# Substitutions in a nanobody against a TGS domain-containing protein

The target was a TGS domain-containing protein from the unclassified Parcubacteria group.

Target sequence: MGLVPDSALDVLIKKSYELLGLITFFTTGADETRAWTLKKGMTAPQAGGAIHSDFEKKFIKAEVINWQTLSEAGPPRLGEAGGFSQAKEKGLLRIEGKEYIIQDGDVIVIKHGV

Starting nanobody, numbered sequentially along the chain: QVQLQESGGGSVQPGGSLTLSCAASGYTDSIFAMGWFRQAPGKENEGVAAINLLFGSTTYADSVKGRFTISRDNAKDTVYLRMNSLKPEDTAIYYCASSHDINLYWEDFDYWGQGTQVTVSS

In silico complex, binder last:
Amino acid sequence: MGLVPDSALDVLIKKSYELLGLITFFTTGADETRAWTLKKGMTAPQAGGAIHSDFEKKFIKAEVINWQTLSEAGPPRLGEAGGFSQAKEKGLLRIEGKEYIIQDGDVIVIKHGV
Amino acid sequence: QVQLQESGGGSVQPGGSLTLSCAASGYTDSIFAMGWFRQAPGKENEGVAAINLLFGSTTYADSVKGRFTISRDNAKDTVYLRMNSLKPEDTAIYYCASSHDINLYWEDFDYWGQGTQVTVSS
């Protein structure tokens, strides 16, 4: 038990996400890690569009890793908020196209056209 | 065809202040981060300060934290580096750089200015 529990509130929040069909995905960098809420079933371009319209319009690919797998890849380096560079070096990133459905807990980098 | 124009470099005594500016032009709609790098004589290029243009979040090299501040204007096409309490060790060519990636990583800055000299000497 790491946190002071409020199990009734935690259950209500979890139930609300389930009822609304919501998932959480993340973006990370040297400056911060940010959480995003997305409707379940949305694609990688749509998740990009939630961040900025260019990411949907000019979508090329997504680099994807589950947050837990990322945390196990090693400590952050060279100003990263997480170990994304290490995960990339270890071949742990998945390259996903426009039909990929974003999963709860995905950490993503959207590569887009300029 | 992103173009970056630095200004504000010069010479100053130790303890002094300078503010660098960087104006971006061309295809700026795809710029999601801007920052400053520097190269001192005989040293490798190092990241100094950067700002995420969508979120406003910032990061700094440990050697400048508390002395340097990166900021942007409301148009987000211009960023500034306010440098206070300057030391001789801050002497370097300072480069403005930009990235089209939202994930701010020092190695992903793709477009660079020509640089501006900052000299701190007594």

All structures and binding effects described here were predicted by computer, and none was measured in a laboratory.

## T59K/L104H

Our model suggested that T59K/L104H hindered recognition of the target. In the starting nanobody, Thr59 in CDR2 rested against target Ala30, while Leu104 in CDR3 formed a backbone-to-backbone hydrogen bond with Ala30 and touched target Asp31. With lysine and histidine there, no reliable binding mode emerged. They may have fitted this target loop poorly, though neither could be blamed alone. The starting sequence remained the template, the best design so far and the basis for the next.

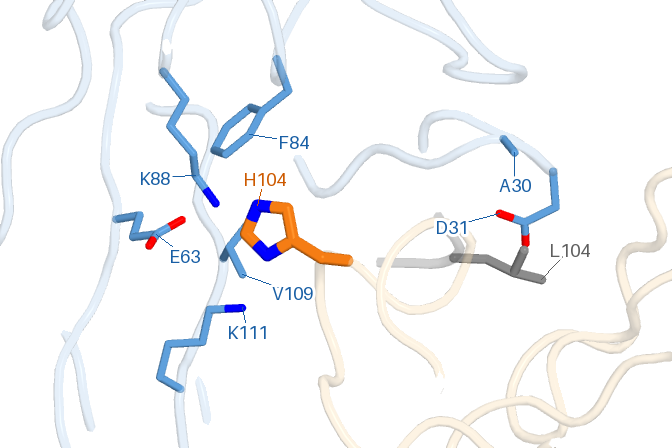
L104H overlaid on the template's pose, with the old side chain gray, the new one orange, and target residues, including Ala30 and Asp31, blue. Throughout, dashed lines are the polar contacts of just the one model drawn; the text goes by what most predictions agree on, which may be fewer bonds.

## F32L

Consider F32L, which was predicted to worsen binding. The binder's Phe32, in CDR1, had nestled against target His52 and Phe55, and the leucine design could not be placed with confidence. Leucine is also hydrophobic, but it lacks the broad, flat face that probably suited these aromatic neighbors. The template kept Phe32.

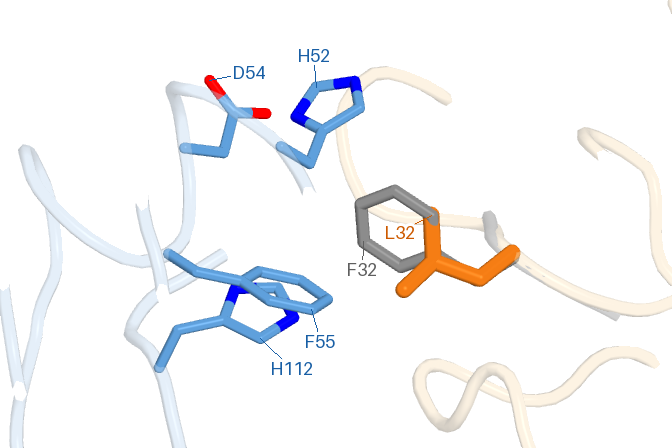
F32L laid onto the template's pose, near target His52, Phe55 and His112.

## Y105F

Adding Y105F to the binder was expected to make binding tighter. Tyr105 in CDR3 had hydrogen-bonded to the backbone of target Thr28 and touched Gly29 and Glu80. Phenylalanine gave up that bond and lay against target Gly29, Ala30 and Phe84. Burying a hydroxyl means stripping water from it, and a nonpolar ring beside Phe84 may have been worth more than the hydrogen bond. This design became the template.

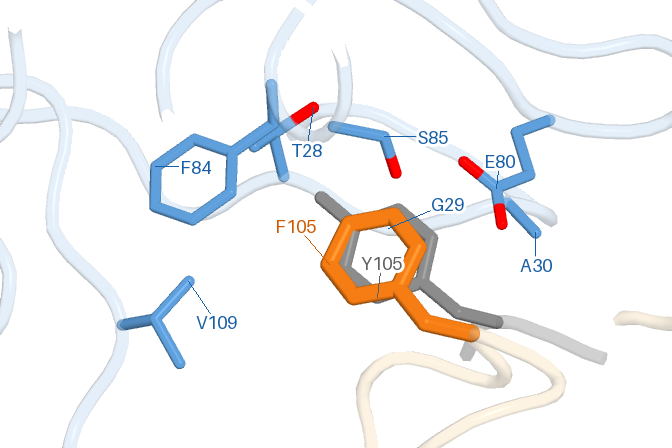
Y105F among target residues including Thr28, Gly29, Glu80 and Phe84.

## I102V

Our model suggested that I102V enhanced recognition of the target. This CDR3 residue leaned on target Phe55 both before and after, so the contacts did not explain the gain. Valine keeps isoleucine's branched, hydrophobic character with one carbon fewer, and perhaps sat more comfortably against the ring. I102V joined Y105F in the template.

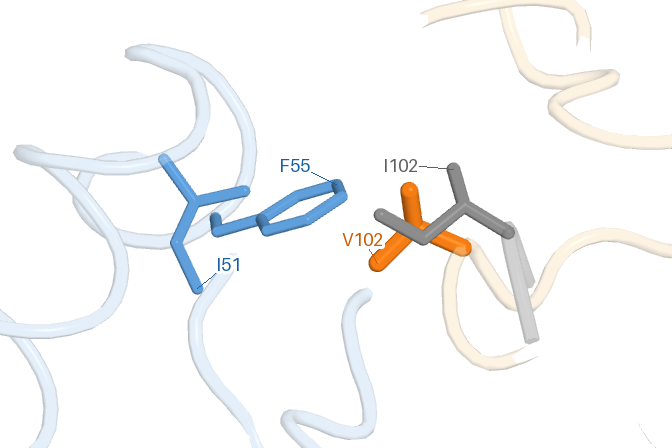
I102V beside target Ile51 and Phe55.

## F55Y

Next came F55Y, which worsened predicted binding. The binder's own Phe55, in CDR2, lay against target Arg34 and Trp36, and tyrosine kept the same partners. Its hydroxyl gained no hydrogen bond to the target, so it may have brought the cost of a partly buried polar group with nothing in return. The substitution was dropped.

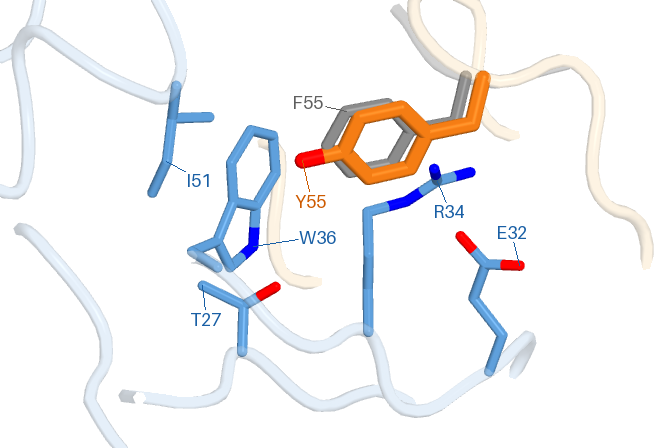
The binder's F55Y substitution near target Arg34, Trp36 and Ile51.

## L54Y/H100N

Adding L54Y/H100N was expected to leave binding about the same. In CDR2, Tyr54 preserved leucine's contact with target His52 and added a hydrogen bond to the backbone of target Ile51. In CDR3, Asn100 still touched target Val114, but the bond from the His100 backbone to target His112 disappeared. A gain and a loss may have cancelled, or both may have mattered little. The template stayed as it was.

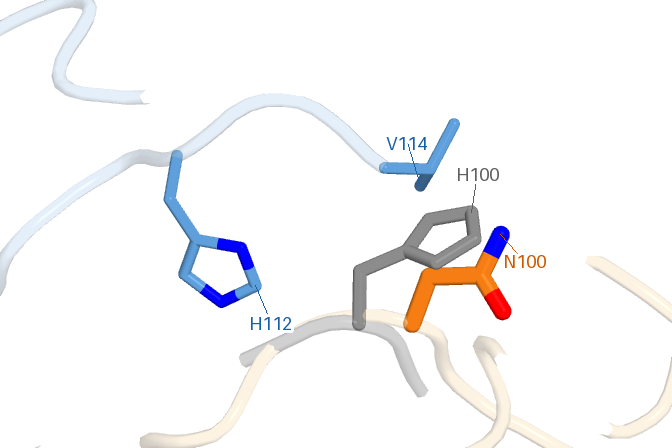
H100N next to target His112 and Val114.

## N52R

Our model suggested that N52R severely hindered recognition. Asn52 in CDR2 had hydrogen-bonded to target Asp31, and the arginine design found no convincing position on the target. A positive charge near aspartate looks attractive, but arginine was probably too long for a space that suited a short amide. Asn52 stayed.

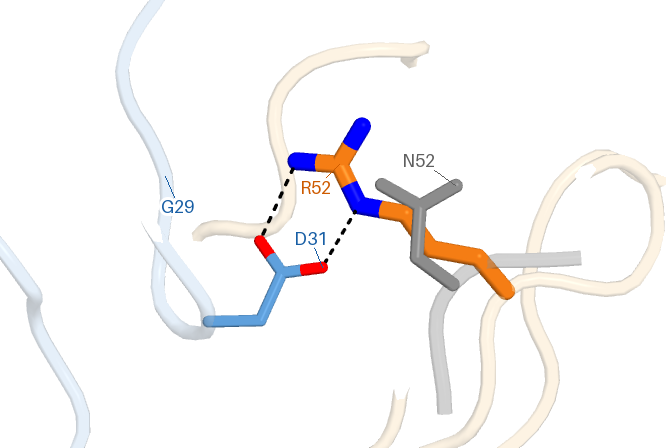
N52R with target Gly29 and Asp31.

## S30Y

Consider S30Y, which made computed binding far worse. Ser30 in CDR1 had touched Val114, the last residue of the target chain, and with tyrosine the complex became uncertain. The side chain grew considerably, but that modest contact did not establish why the loss was so large. The template kept serine.

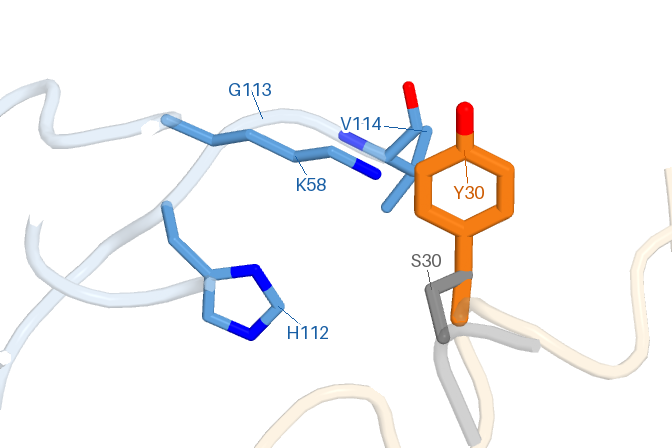
S30Y superimposed on the template's pose, near target Lys58, His112, Gly113 and Val114.

## F55I

Putting F55I into the binder was predicted to make binding much weaker. The CDR2 ring had rested on target Arg34 and Trp36, whereas isoleucine yielded no dependable arrangement. Arginine and tryptophan both offer flat surfaces, which a branched aliphatic side chain probably covered poorly. Hydrophobicity alone seemed insufficient, and the design was set aside.

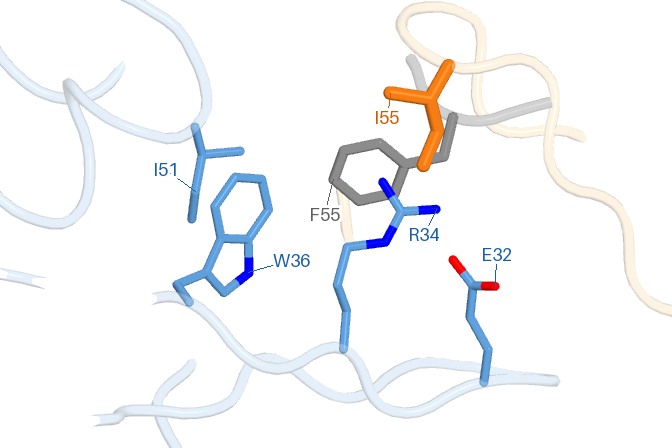
The binder's F55I substitution beside target Glu32, Arg34, Trp36 and Ile51.

## Y27L/D101Y

Our model suggested that Y27L/D101Y enhanced recognition. Position 27 in CDR1 made no lasting target contact as either residue. In CDR3, Asp101 had formed a salt bridge with target Lys111, while Tyr101 instead lay against both Lys111 and His112. The binder's His100 and Asn103 gained hydrogen bonds to the backbones of target His112 and Ile110, respectively, and its Ser30 loosened from target Val114.

The new ring may have settled CDR3 along this target strand, although the effects of the two substitutions could not be separated. Both entered the template.

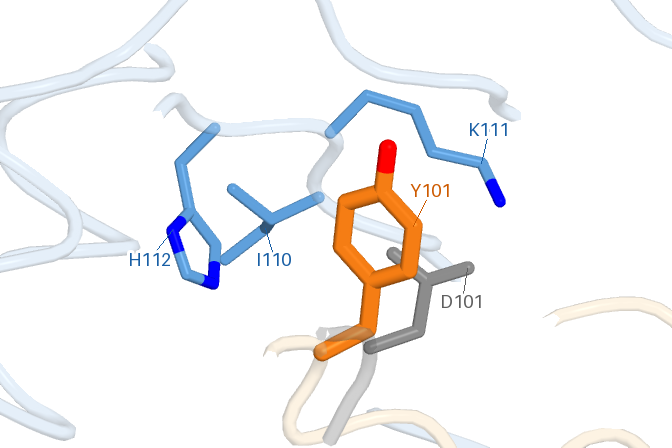
D101Y alongside target Ile110, Lys111 and His112.

## D110I

Take D110I, which sharply worsened predicted binding. The binder's Asp110, in CDR3, had no stable contact with the target, yet isoleucine left the nanobody without a credible binding mode. The contacts did not explain this, though the aspartate may have supported the shape of the loop. It was retained.

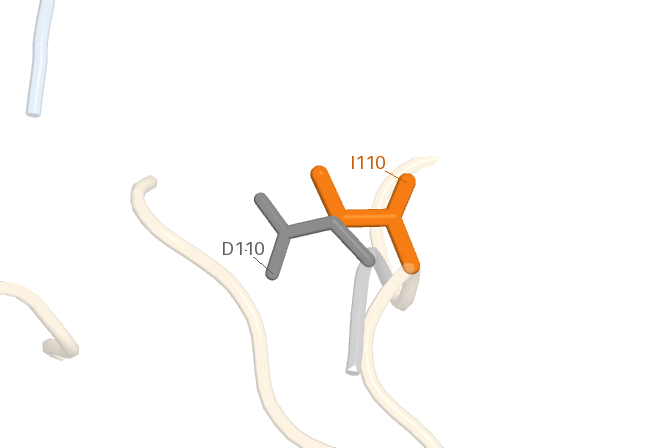
D110I laid onto the template's pose, with no target residue near enough to draw.

## S30T/S57G

Adding S30T/S57G was expected to make binding weaker. Thr30 in CDR1 made fuller contact with target Val114 than serine had. In CDR2, however, Ser57 had hydrogen-bonded to target Asp31 and touched Glu32, while glycine only grazed Asp31. The binder's Phe55 picked up target Glu32, but its Thr59 lost contact with Asp31, and its Asn103 lost a bond to the backbone of target Ile108. Removing the Ser57 hydroxyl was a plausible cause, though it was not tested alone. Neither substitution was kept.

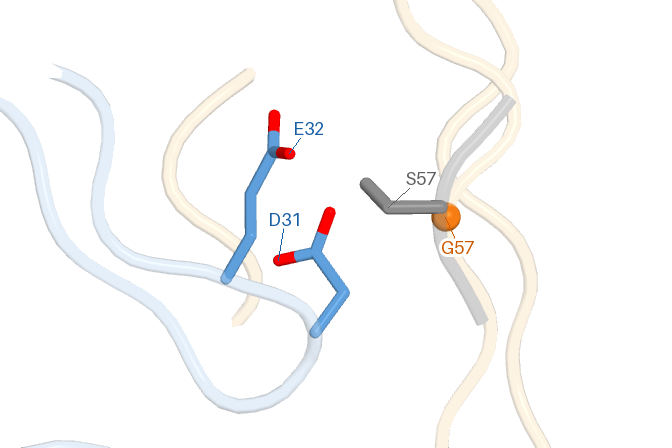
S57G next to target Asp31 and Glu32.

## F55D

Our model suggested that F55D greatly hindered recognition. In this template, the binder's Phe55 touched target Arg34, Trp36 and Ile51, and aspartate gave no trustworthy complex. Pairing with Arg34 was conceivable, but a small, charged group probably could not replace a ring against tryptophan and isoleucine. Phenylalanine stayed again.

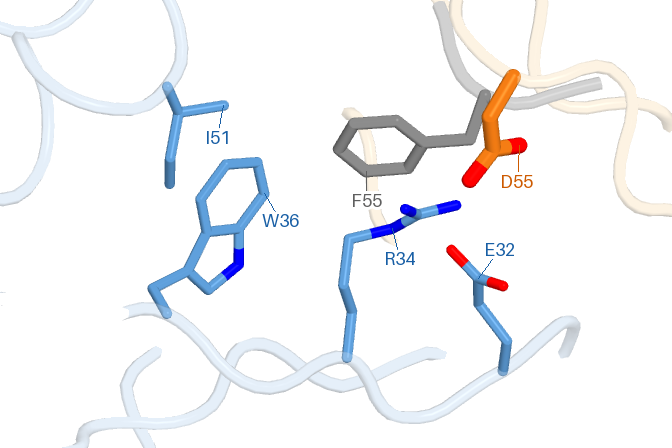
The binder's F55D substitution overlaid on the template's pose, near target Arg34, Trp36 and Ile51.

## D108E

Consider D108E, which was computed to make binding far worse. Asp108 in CDR3 had formed a salt bridge with target Lys111, the former partner of the binder's Asp101. Glutamate preserved the charge, yet the design could not be positioned reliably. Its extra methylene may have misplaced the carboxylate or disturbed the loop, and the template kept Asp108.

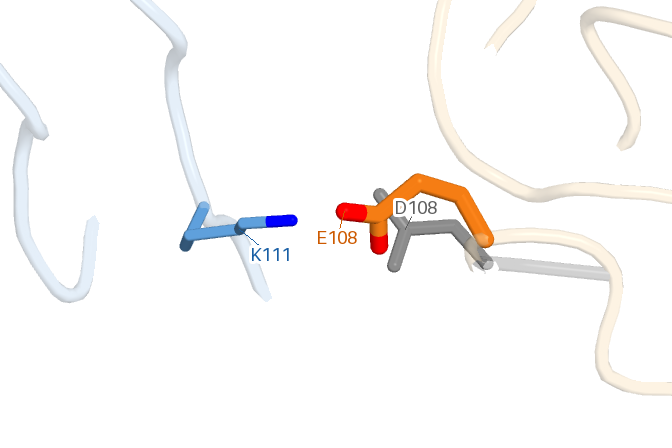
D108E superimposed on the template's pose, with target Lys111.

## F32I/E107F

Introducing F32I/E107F was predicted to make binding much weaker. Phe32 in CDR1 had sat against target His52 and Phe55, while Glu107 in CDR3 only brushed target Ser85. No clear binding mode survived the pair. Losing the ring at position 32 fitted the earlier F32L result, but swapping a charge for a bulky ring at 107 could also have contributed. Both were discarded.

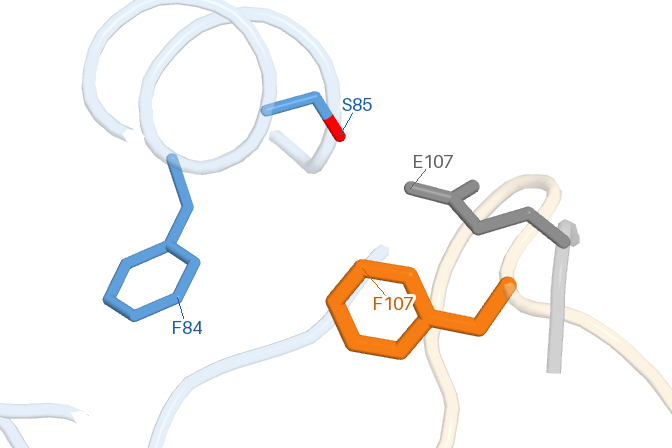
E107F laid onto the template's pose, beside target Phe84 and Ser85.

## F105H

Our model suggested that F105H strongly hindered recognition. The binder's Phe105 was by now surrounded by target Thr28, Gly29, Ala81, Phe84 and Val109. With histidine, the nanobody's placement became doubtful. A smaller, polar ring was probably a poor match for this largely nonpolar patch, and Phe105 stayed.

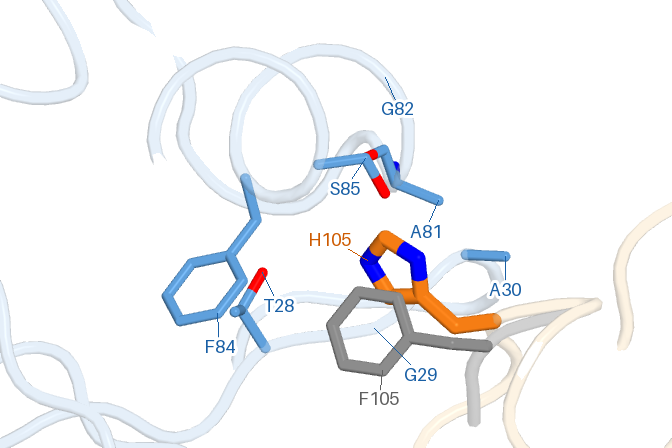
F105H overlaid on the template's pose, near target Thr28, Gly29, Ala81 and Phe84.

## S30A

Then came S30A, which greatly worsened modelled binding. Ser30 in CDR1 only skimmed target Val114, yet alanine produced no convincing complex. The contacts offered little explanation. Since both alanine and tyrosine fared badly, bulk alone was not the answer, and a short hydroxyl-bearing side chain may have helped organize CDR1. Serine remained.

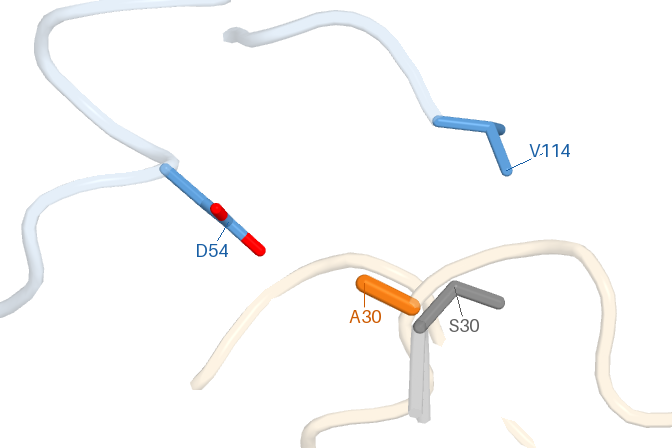
S30A superimposed on the template's pose, with target Asp54 and Val114.

## F105Y

Adding F105Y, which restored the starting residue, was expected to make binding far weaker. Phenylalanine had occupied the patch around target Ala81, Phe84 and Val109. Tyrosine had been accommodated in the starting nanobody but now gave no reliable placement, perhaps because the intervening substitutions had left less room for its hydroxyl. The template kept phenylalanine.

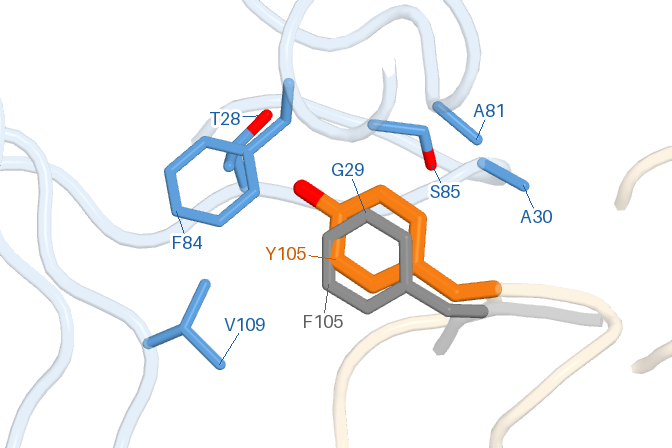
F105Y laid onto the template's pose, near target Thr28, Ala81, Phe84 and Val109.

## V102F

Our model suggested that V102F severely hindered recognition. Val102 in CDR3 had rested on target Phe55, and the phenylalanine design had no well-defined binding mode. Valine had now outperformed both isoleucine and phenylalanine, which pointed to limited space at this position. Val102 was retained.

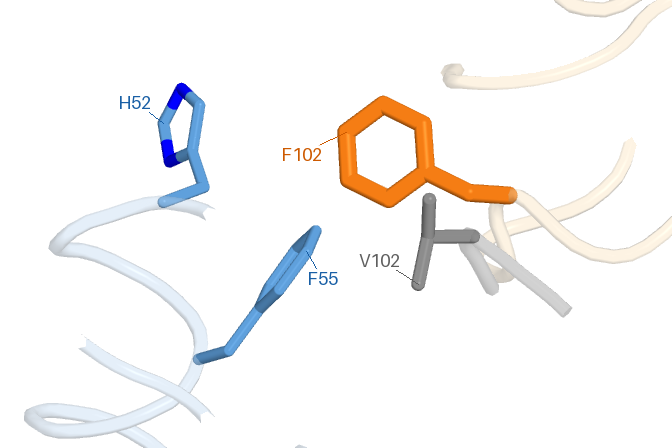
V102F overlaid on the template's pose, beside target His52 and Phe55.

## The final design: Y27L/D101Y/I102V/Y105F

The best design carried Y27L/D101Y/I102V/Y105F. It was predicted to bind far better than the starting nanobody, with moderate confidence in the modelled interface.

Final sequence: QVQLQESGGGSVQPGGSLTLSCAASGLTDSIFAMGWFRQAPGKENEGVAAINLLFGSTTYADSVKGRFTISRDNAKDTVYLRMNSLKPEDTAIYYCASSHYVNLFWEDFDYWGQGTQVTVSS

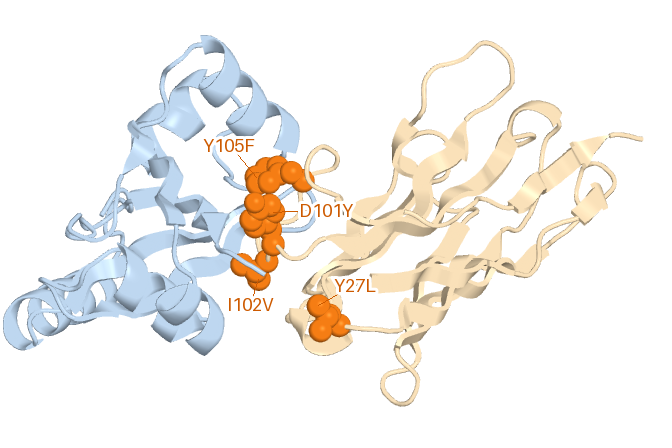
The whole final complex, with the target pale blue, the binder pale orange and the side chains that differ from the start shown as orange spheres.

## What this target wanted from a binder

The predictions favored a CDR3 that combined hydrogen bonds to the target's backbone with closely fitted side chains. The binder's His100 bonded to target His112, Asn103 to Thr28, Ile108 and Ile110, and the Leu104 backbone to Ala30. Around them, the preferred residues were a small hydrophobic valine at 102, a nonpolar phenylalanine at 105 and a short acidic aspartate at 108, facing target Lys111. Tyr101 covered target Lys111 and His112, although its predicted benefit was seen only together with Leu27.

In the other loops, the models favored phenylalanine at binder position 32, against target His52 and Phe55, and at binder position 55, against target Arg34, Trp36 and Ile51. The binder's Leu54 added nonpolar contact, while its short, polar Asn52, Ser57 and Thr59 hydrogen-bonded to the target loop at Ala30 and Asp31.

The predictions argued against polar rings at binder positions 55 and 105, losing the ring at 32 or 55, and larger side chains at 52, 102 or 108. They also favored leaving the binder's Ser30 and Asp110 alone, however little those residues touched the target.